The target is an XRE-family HTH domain transcriptional regulator from Selenomonadaceae.

Target sequence: MDTIGYYIRTRRQELNMSQVELGEKIGKSSQVISNWERGYTKGVSVEDLKNLARALDVDIKYFFPAIGNAQAKCPPVVDKRLQKIIHIYPQLDEHTKDIIDAVIKVAKRRMK

Starting minibinder sequence: SREVRRLIRKFRRAIRILRKAPASEANALRVLALDDAADLLESVVKETMGSEEDEKDYKELKKIRKALRKERKKNGSPAVKALAKAIINA

Structure prediction before any mutation:
Amino acid sequence: MDTIGYYIRTRRQELNMSQVELGEKIGKSSQVISNWERGYTKGVSVEDLKNLARALDVDIKYFFPAIGNAQAKCPPVVDKRLQKIIHIYPQLDEHTKDIIDAVIKVAKRRMK
Amino acid sequence: SREVRRLIRKFRRAIRILRKAPASEANALRVLALDDAADLLESVVKETMGSEEDEKDYKELKKIRKALRKERKKNGSPAVKALAKAIINA
Repeated sequence: MDTIGYYIRTRRQELNMSQVELGEKIGKSSQVISNWERGYTKGVSVEDLKNLARALDVDIKYFFPAIGNAQAKCPPVVDKRLQKIIHIYPQLDEHTKDIIDAVIKVAKRRMK
Repeated sequence: SREVRRLIRKFRRAIRILRKAPASEANALRVLALDDAADLLESVVKETMGSEEDEKDYKELKKIRKALRKERKKNGSPAVKALAKAIINA
């Protein structure tokens, strides 16, 4: 599974940015952005990643959490379970939020 | 690990509260979130397992997951089920 595409789509949607808009910011067609988000990322260059990081207002390590954290495993942030939790997180009570926060913290520490 | 065992206690307390509470849409959301969080923690412990203590923690997390699934059935809400399905299929 190509995780770069997942990170691109997730952050773009957080910013309410269209694929066309992202493409304009980094000099790529919307079709190229769409392909990258679907996991067709063999052609993504280092320069493309730098441009993506700037356009999406993230550190380049955002696309490679394992490298940034010196972990060999997929970090909890990209986990589909966390995606679901984040969607409903604002509606949860404080005790449930505390448990979720602690799980993420433990996951980050153990995956170092 | 001390951190994982502290979390196990927090999960057990949350489950105890859920068992005593009547079914509600709010509790359906809590159970959904807790089940996914416990699943994530279980996976992390399994992948980083390095001690007998970790094996005990893994077994306790499996029990927690089973208890949360039971609460999920009790707190089933058509709206929450539809939301969970939409998130999974997105």

Every complex described here is a computed model, so the binding outcomes are predictions, not measurements.

The first design, p.Leu29Tyr + p.Arg30His + p.Asp54His, ranks worse than the start, which remains the running best. Binder Tyr29 adds contact with target Gln91, but His30 gives up the salt bridge to target Asp93, and His54 the one to target Arg110. Binder Thr48 also loses its backbone hydrogen bond with Arg110. Trading charged side chains for mostly neutral histidines is a likely cost, though no change is isolated.

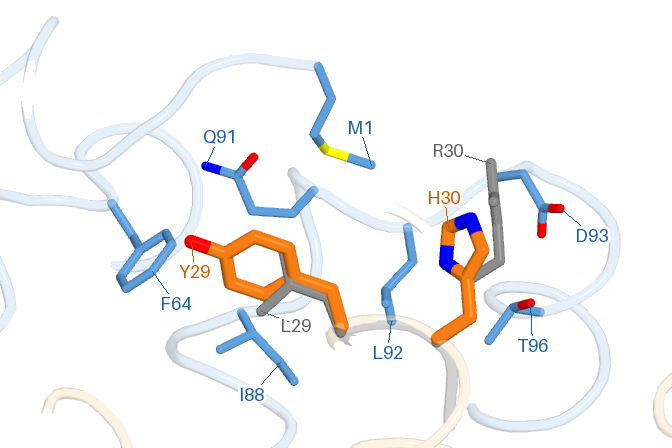
Changes p.Leu29Tyr + p.Arg30His near target Ile88, Gln91, Leu92 and Asp93, with old side chains gray, new ones orange and target residues blue. These views use one predicted model apiece and draw its polar contacts as dashes; the text counts only contacts that most of the models share.

The combination p.Arg30Tyr + p.Ser43Asp + p.Ile87Asp is predicted to be neutral and is not kept. Binder Tyr30 lies against target Leu92 and Asp93 without the old salt bridge, while Asp43 turns a hydrogen bond with target Arg81 into a salt bridge. Binder position 87 loses its hold on target His87. The gains and losses may simply cancel.

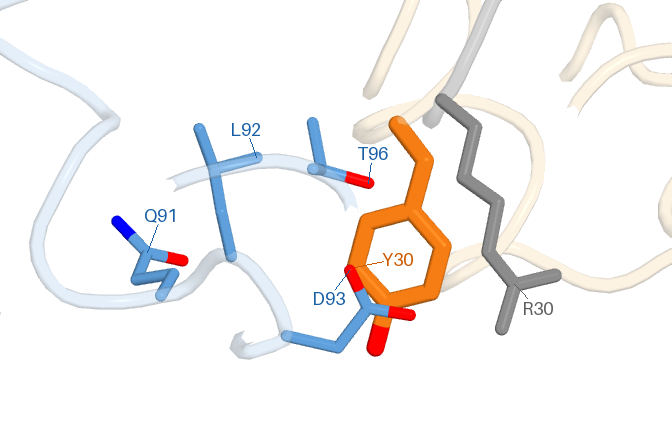
The p.Arg30Tyr change beside target Gln91, Leu92, Asp93 and Thr96.

With p.Glu3Phe + p.Asp36Leu + p.Ile87Leu, the design ranks better and becomes the running best. In binder helix 2, Leu36 replaces a salt bridge to target Lys84 with packing, and still meets target Arg81 and Ile85. Leucine plausibly suits this patch because the long stems of arginine and lysine are nonpolar. Binder Phe3 rests on target Arg109 but loses the salt bridge and the contact with target Val106, while Leu87 only grazes the target. Position 36 is an attractive explanation, but the credit cannot be divided.

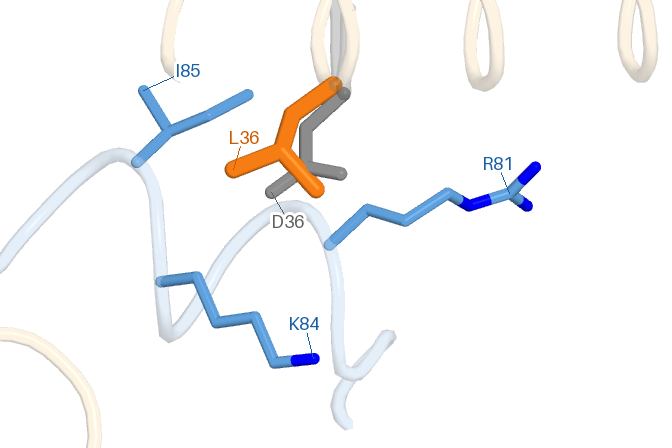
The p.Asp36Leu change among target Arg81, Lys84 and Ile85.

Next, p.Leu7Phe + p.Leu29Glu + p.Ala33Leu ranks far worse. In the running best, binder Leu7 sits against target Ala102, Val103 and Val106, Leu29 against target Gln91, and Ala33 against target Ile88 and Leu92. The variant cannot be placed reliably, so its contacts are unknown. Larger side chains at 7 and 33 may crowd surfaces that already fit closely.

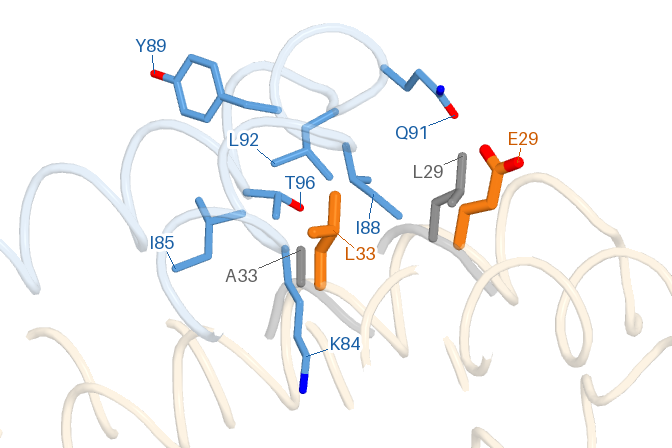
Changes p.Ala33Leu + p.Leu29Glu near target Ile85, Ile88, Gln91 and Leu92.

On its own, p.Thr48Ser is predicted to be deleterious. Serine at this binder helix 2 position still touches target Arg110 and hydrogen bonds to it, but the backbone hydrogen bond disappears, as does the contact of binder Val44 with target Met111. Threonine's extra methyl group may hold the local geometry that these interactions need.

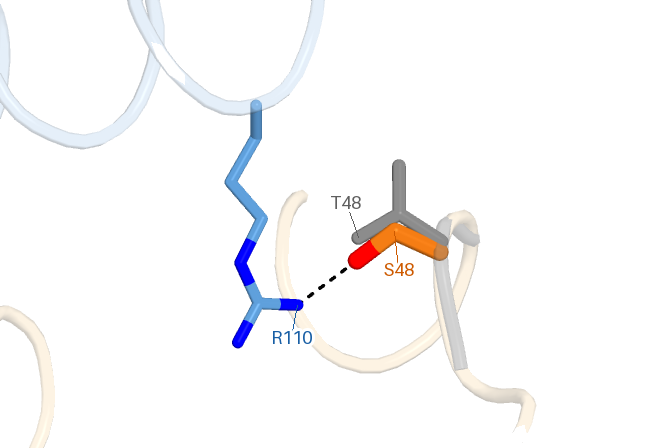
The p.Thr48Ser change next to target Arg110.

The design p.Leu7Thr + p.Asp39Thr + p.Ile88Asn ranks worse. Binder Thr7 scarcely reaches the target patch of Ala102, Val103 and Val106 that leucine covers. Binder Thr39 loses the salt bridge and backbone hydrogen bond with target Arg81, and binder Asn88 only brushes target Lys84, where isoleucine packs. Each change thins an existing contact, so any could contribute.

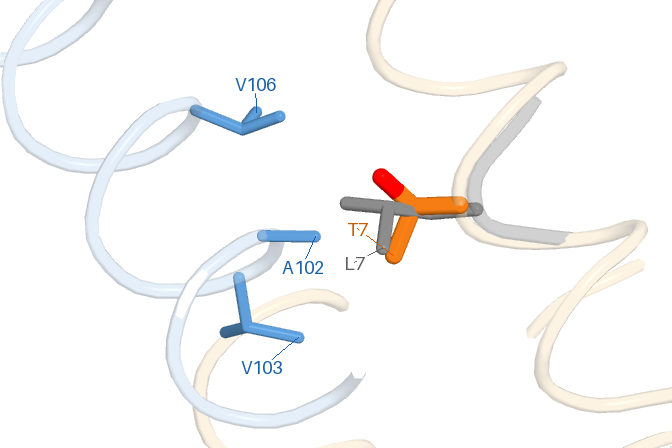
The p.Leu7Thr change facing target Ala102, Val103 and Val106.

Together, p.Phe3Tyr + p.Ala33Phe + p.Asp54Thr are predicted to be strongly deleterious. No dependable arrangement of the complex emerges. Judging from the old contacts, a phenyl ring may not fit where binder Ala33 meets target Ile88 and Leu92, and threonine cannot reproduce the salt bridge from binder Asp54 to target Arg110. The hydroxyl added at binder position 3, beside target Arg109, seems milder but is not tested alone.

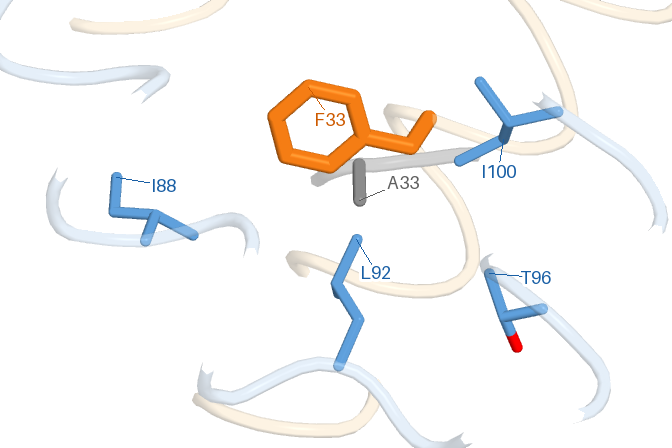
The p.Ala33Phe change with target Ile88, Leu92, Thr96 and Ile100.

The single change p.Asp54Gln ranks worse. From binder helix 3, aspartate forms a salt bridge with target Arg110, whereas neutral glutamine makes only marginal contact. Binder Thr48 again loses its backbone hydrogen bond with Arg110, and Val44 its contact with target Met111. This suggests that the negative charge both attracts the arginine and positions it for neighboring interactions.

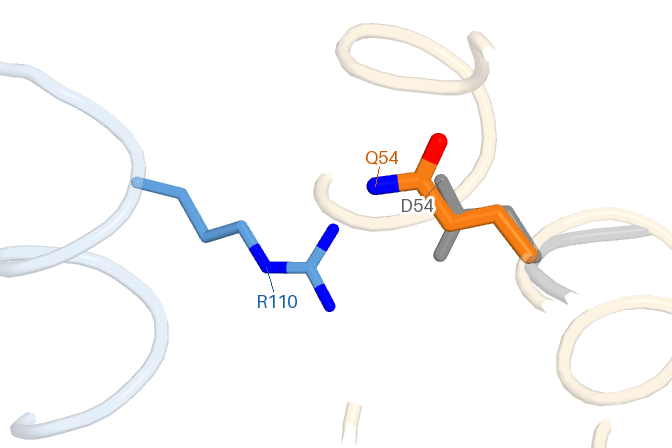
The p.Asp54Gln change beside target Arg110.

Combining p.Leu7Lys + p.Phe11Tyr + p.Asp39Asn gives a design that ranks far worse. Its placement on the target is too uncertain to read. In the running best, Leu7 and Phe11 of binder helix 1 together cover target Ile99, Ala102, Val103 and Val106. Burying a charge and a hydroxyl on that nonpolar face is probably costly, and binder Asn39 lacks the charge that pairs with target Arg81.

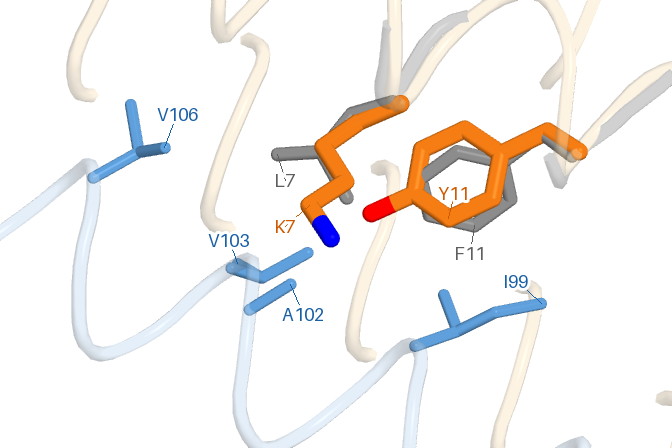
Changes p.Leu7Lys + p.Phe11Tyr overlaid on the earlier design's pose, with target Ile99, Ala102, Val103 and Val106.

The set p.Lys10Met + p.Leu36Gln + p.Asp54Tyr is predicted to be deleterious. Binder Met10 keeps target Ile99 and adds target His95 and Asp98, but Gln36 no longer packs against target Lys84. Binder Tyr54 has no stable partner, and Thr48 loses its backbone hydrogen bond with target Arg110. The losses around Arg110 echo p.Asp54Gln and may outweigh anything methionine adds.

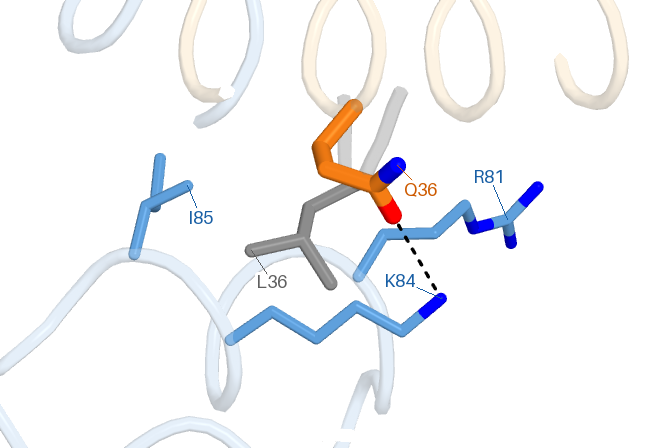
The p.Leu36Gln change among target Arg81, Lys84 and Ile85.

With p.Leu34Asp + p.Asp39Leu + p.Ala90Thr, the design ranks far worse. The modeled complex is unreliable, but the old contacts suggest mismatched chemistry. Aspartate puts a charge where binder Leu34 lies on target Thr96 and Ile99, while leucine removes one where binder Asp39 pairs with target Arg81. Binder Ala90, in a loop, hardly meets target His87, making its replacement a less likely cause.

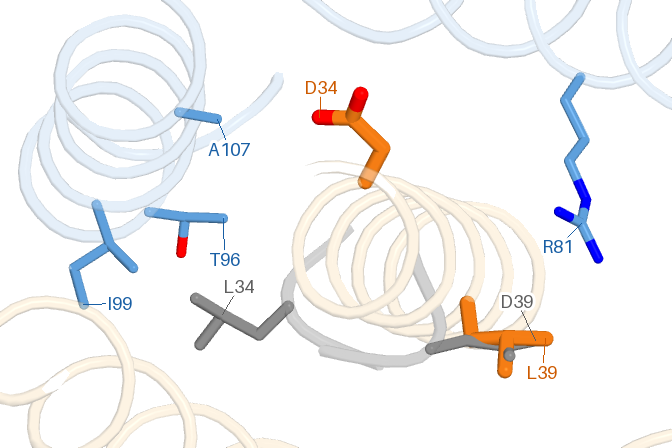
Changes p.Asp39Leu + p.Leu34Asp with target Arg81, Thr96, Ile99 and Ala107.

By itself, p.Ala33Gly is predicted to be beneficial, and it joins the running best. Alanine packs against target Ile88 and Leu92, whereas glycine only skims them. Further along binder helix 2, Leu36 trades target Arg81 for Ile88, and Leu40 gains target Val78 and Arg81, although Asp39 loses its backbone hydrogen bond with that arginine. Glycine usually destabilizes a helix, but removing the methyl group here may let this one settle more snugly on the target.

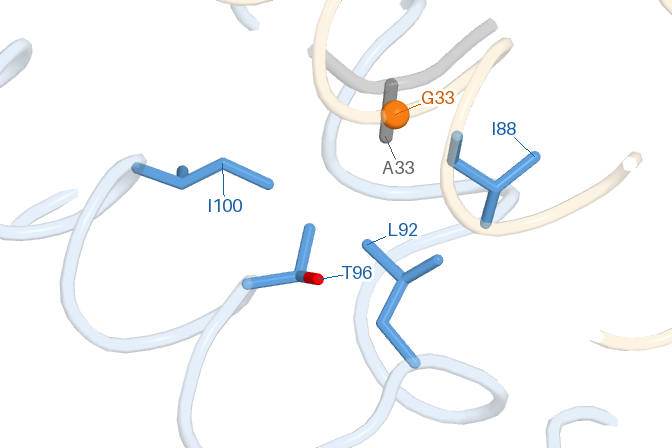
The p.Ala33Gly change facing target Ile88, Leu92, Thr96 and Ile100.

The design p.Phe3Glu + p.Val31Ala + p.Val45Leu ranks better, and all three changes carry forward. Restoring binder Glu3 recovers the salt bridge with target Arg109 and the contact with target Val106, hinting that phenylalanine was a passenger in the earlier gain. Binder Leu45 packs against target Arg110, which valine hardly reaches, while position 31 has no lasting target contact either way. Binder Ala37 also gains target Ile100 and Val103, and Leu40 exchanges target Ile85 for Ile104. No single change can claim the improvement.

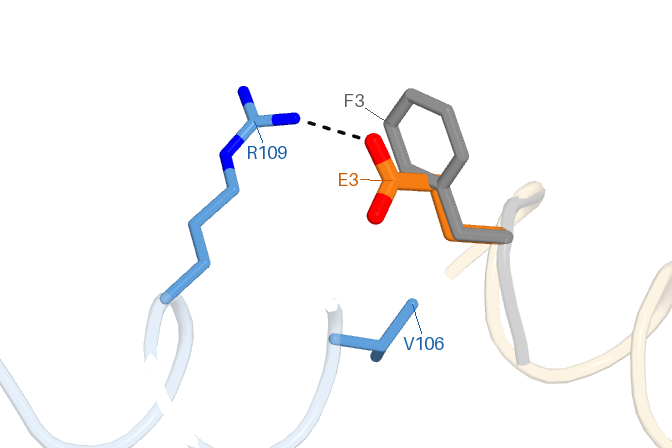
The p.Phe3Glu change beside target Val106 and Arg109.

Introducing p.Leu40His + p.Ser43Pro + p.Leu87Tyr is predicted to be strongly deleterious. Binder Leu40 nestles among target Val78, Arg81, Val103, Ile104 and Ala107, but the more polar histidine makes only glancing contacts in this largely nonpolar pocket. Binder Pro43 loses serine's hydrogen bond to target Arg81 and may distort helix 2. Binder Tyr87 still lies against target Lys84 and His87, without the backbone hydrogen bond to Lys84.

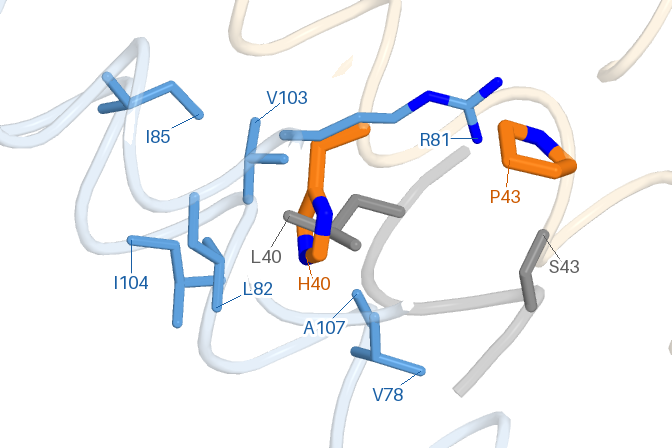
Changes p.Leu40His + p.Ser43Pro among target Val78, Arg81, Leu82, Val103 and Ala107.

Alone, p.Leu87Ala ranks worse. Alanine in binder helix 4 still touches target Lys84 and His87, but the backbone hydrogen bond with Lys84 is gone. Leucine probably covers more surface and helps hold this end of the binder in place.

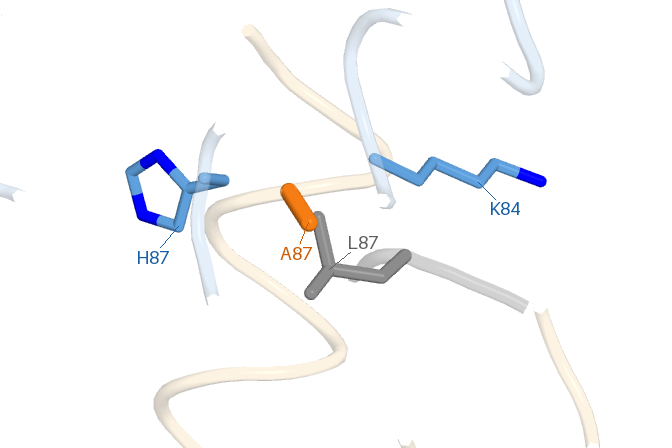
The p.Leu87Ala change next to target Lys84 and His87.

The combination p.Gly33Val + p.Leu40Tyr + p.Leu87Trp ranks far worse. Binder Val33 now packs against target Ile85, Ile88, Leu92 and Ile100, Tyr40 trades target Val78 and Ile104 for Asp79 and Leu82, and Trp87 moves its packing to target Ile67 and Ile88. The whole binder shifts, and its Leu32 and Leu36 both lose target Ile88. The added bulk seems to push it out of register, so new contacts need not mean a better fit.

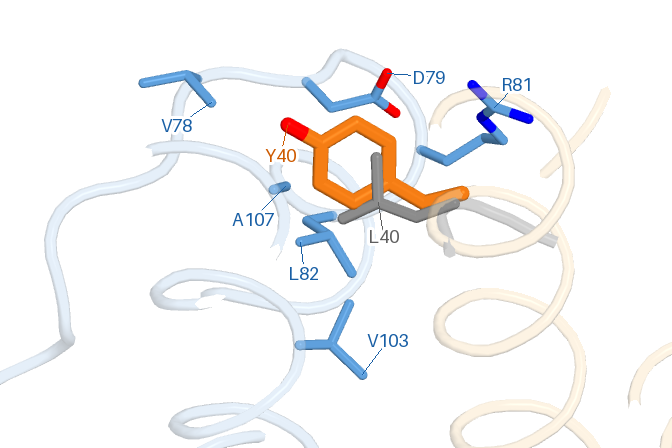
The p.Leu40Tyr change among target Val78, Asp79, Arg81, Leu82, Val103 and Ala107.

The best design overall ranks far better than the start and has a confidently predicted interface. Its net changes are p.Val31Ala + p.Ala33Gly + p.Asp36Leu + p.Val45Leu + p.Ile87Leu, with position 3 back at glutamate.

Final sequence: SREVRRLIRKFRRAIRILRKAPASEANALRALGLDLAADLLESVLKETMGSEEDEKDYKELKKIRKALRKERKKNGSPAVKALAKALINA

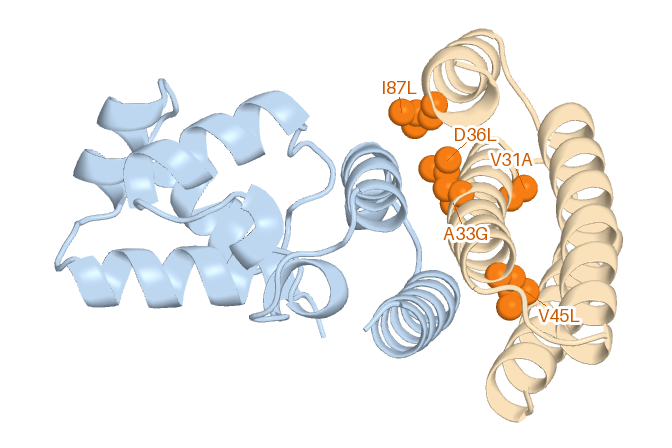
The whole final complex, with the target pale blue, the binder pale orange and side chains that differ from the start as orange spheres.

Against this target, the predictions favor a closely fitted nonpolar center flanked by charge pairs. Binder Leu7, Phe11, Leu34 and Ala37 cover the target helix from Thr96 to Val106. Binder Leu36 lies on target Lys84, Ile85 and Ile88, and Leu40 fills the pocket between target Val78 and Ala107. Single changes support glycine over alanine at binder position 33 and leucine over alanine at 87.

Around that center, the predictions favor acidic partners for the target's arginines. The clearest case is target Arg110, which pairs with binder Asp54, prefers threonine to serine at binder position 48, and has binder Val44 and Leu45 packed against it. Binder Asp39 and Ser43 engage target Arg81, and binder Glu3 pairs with target Arg109, though these positions are tested only in combinations.

The models disfavor removing the charge at binder position 54. Less certainly, because the changes come in groups, they also disfavor a neutral residue at 39, bulk at 33, polar or aromatic replacements for Leu7 and Leu40, a charge at 34, and proline within helix 2.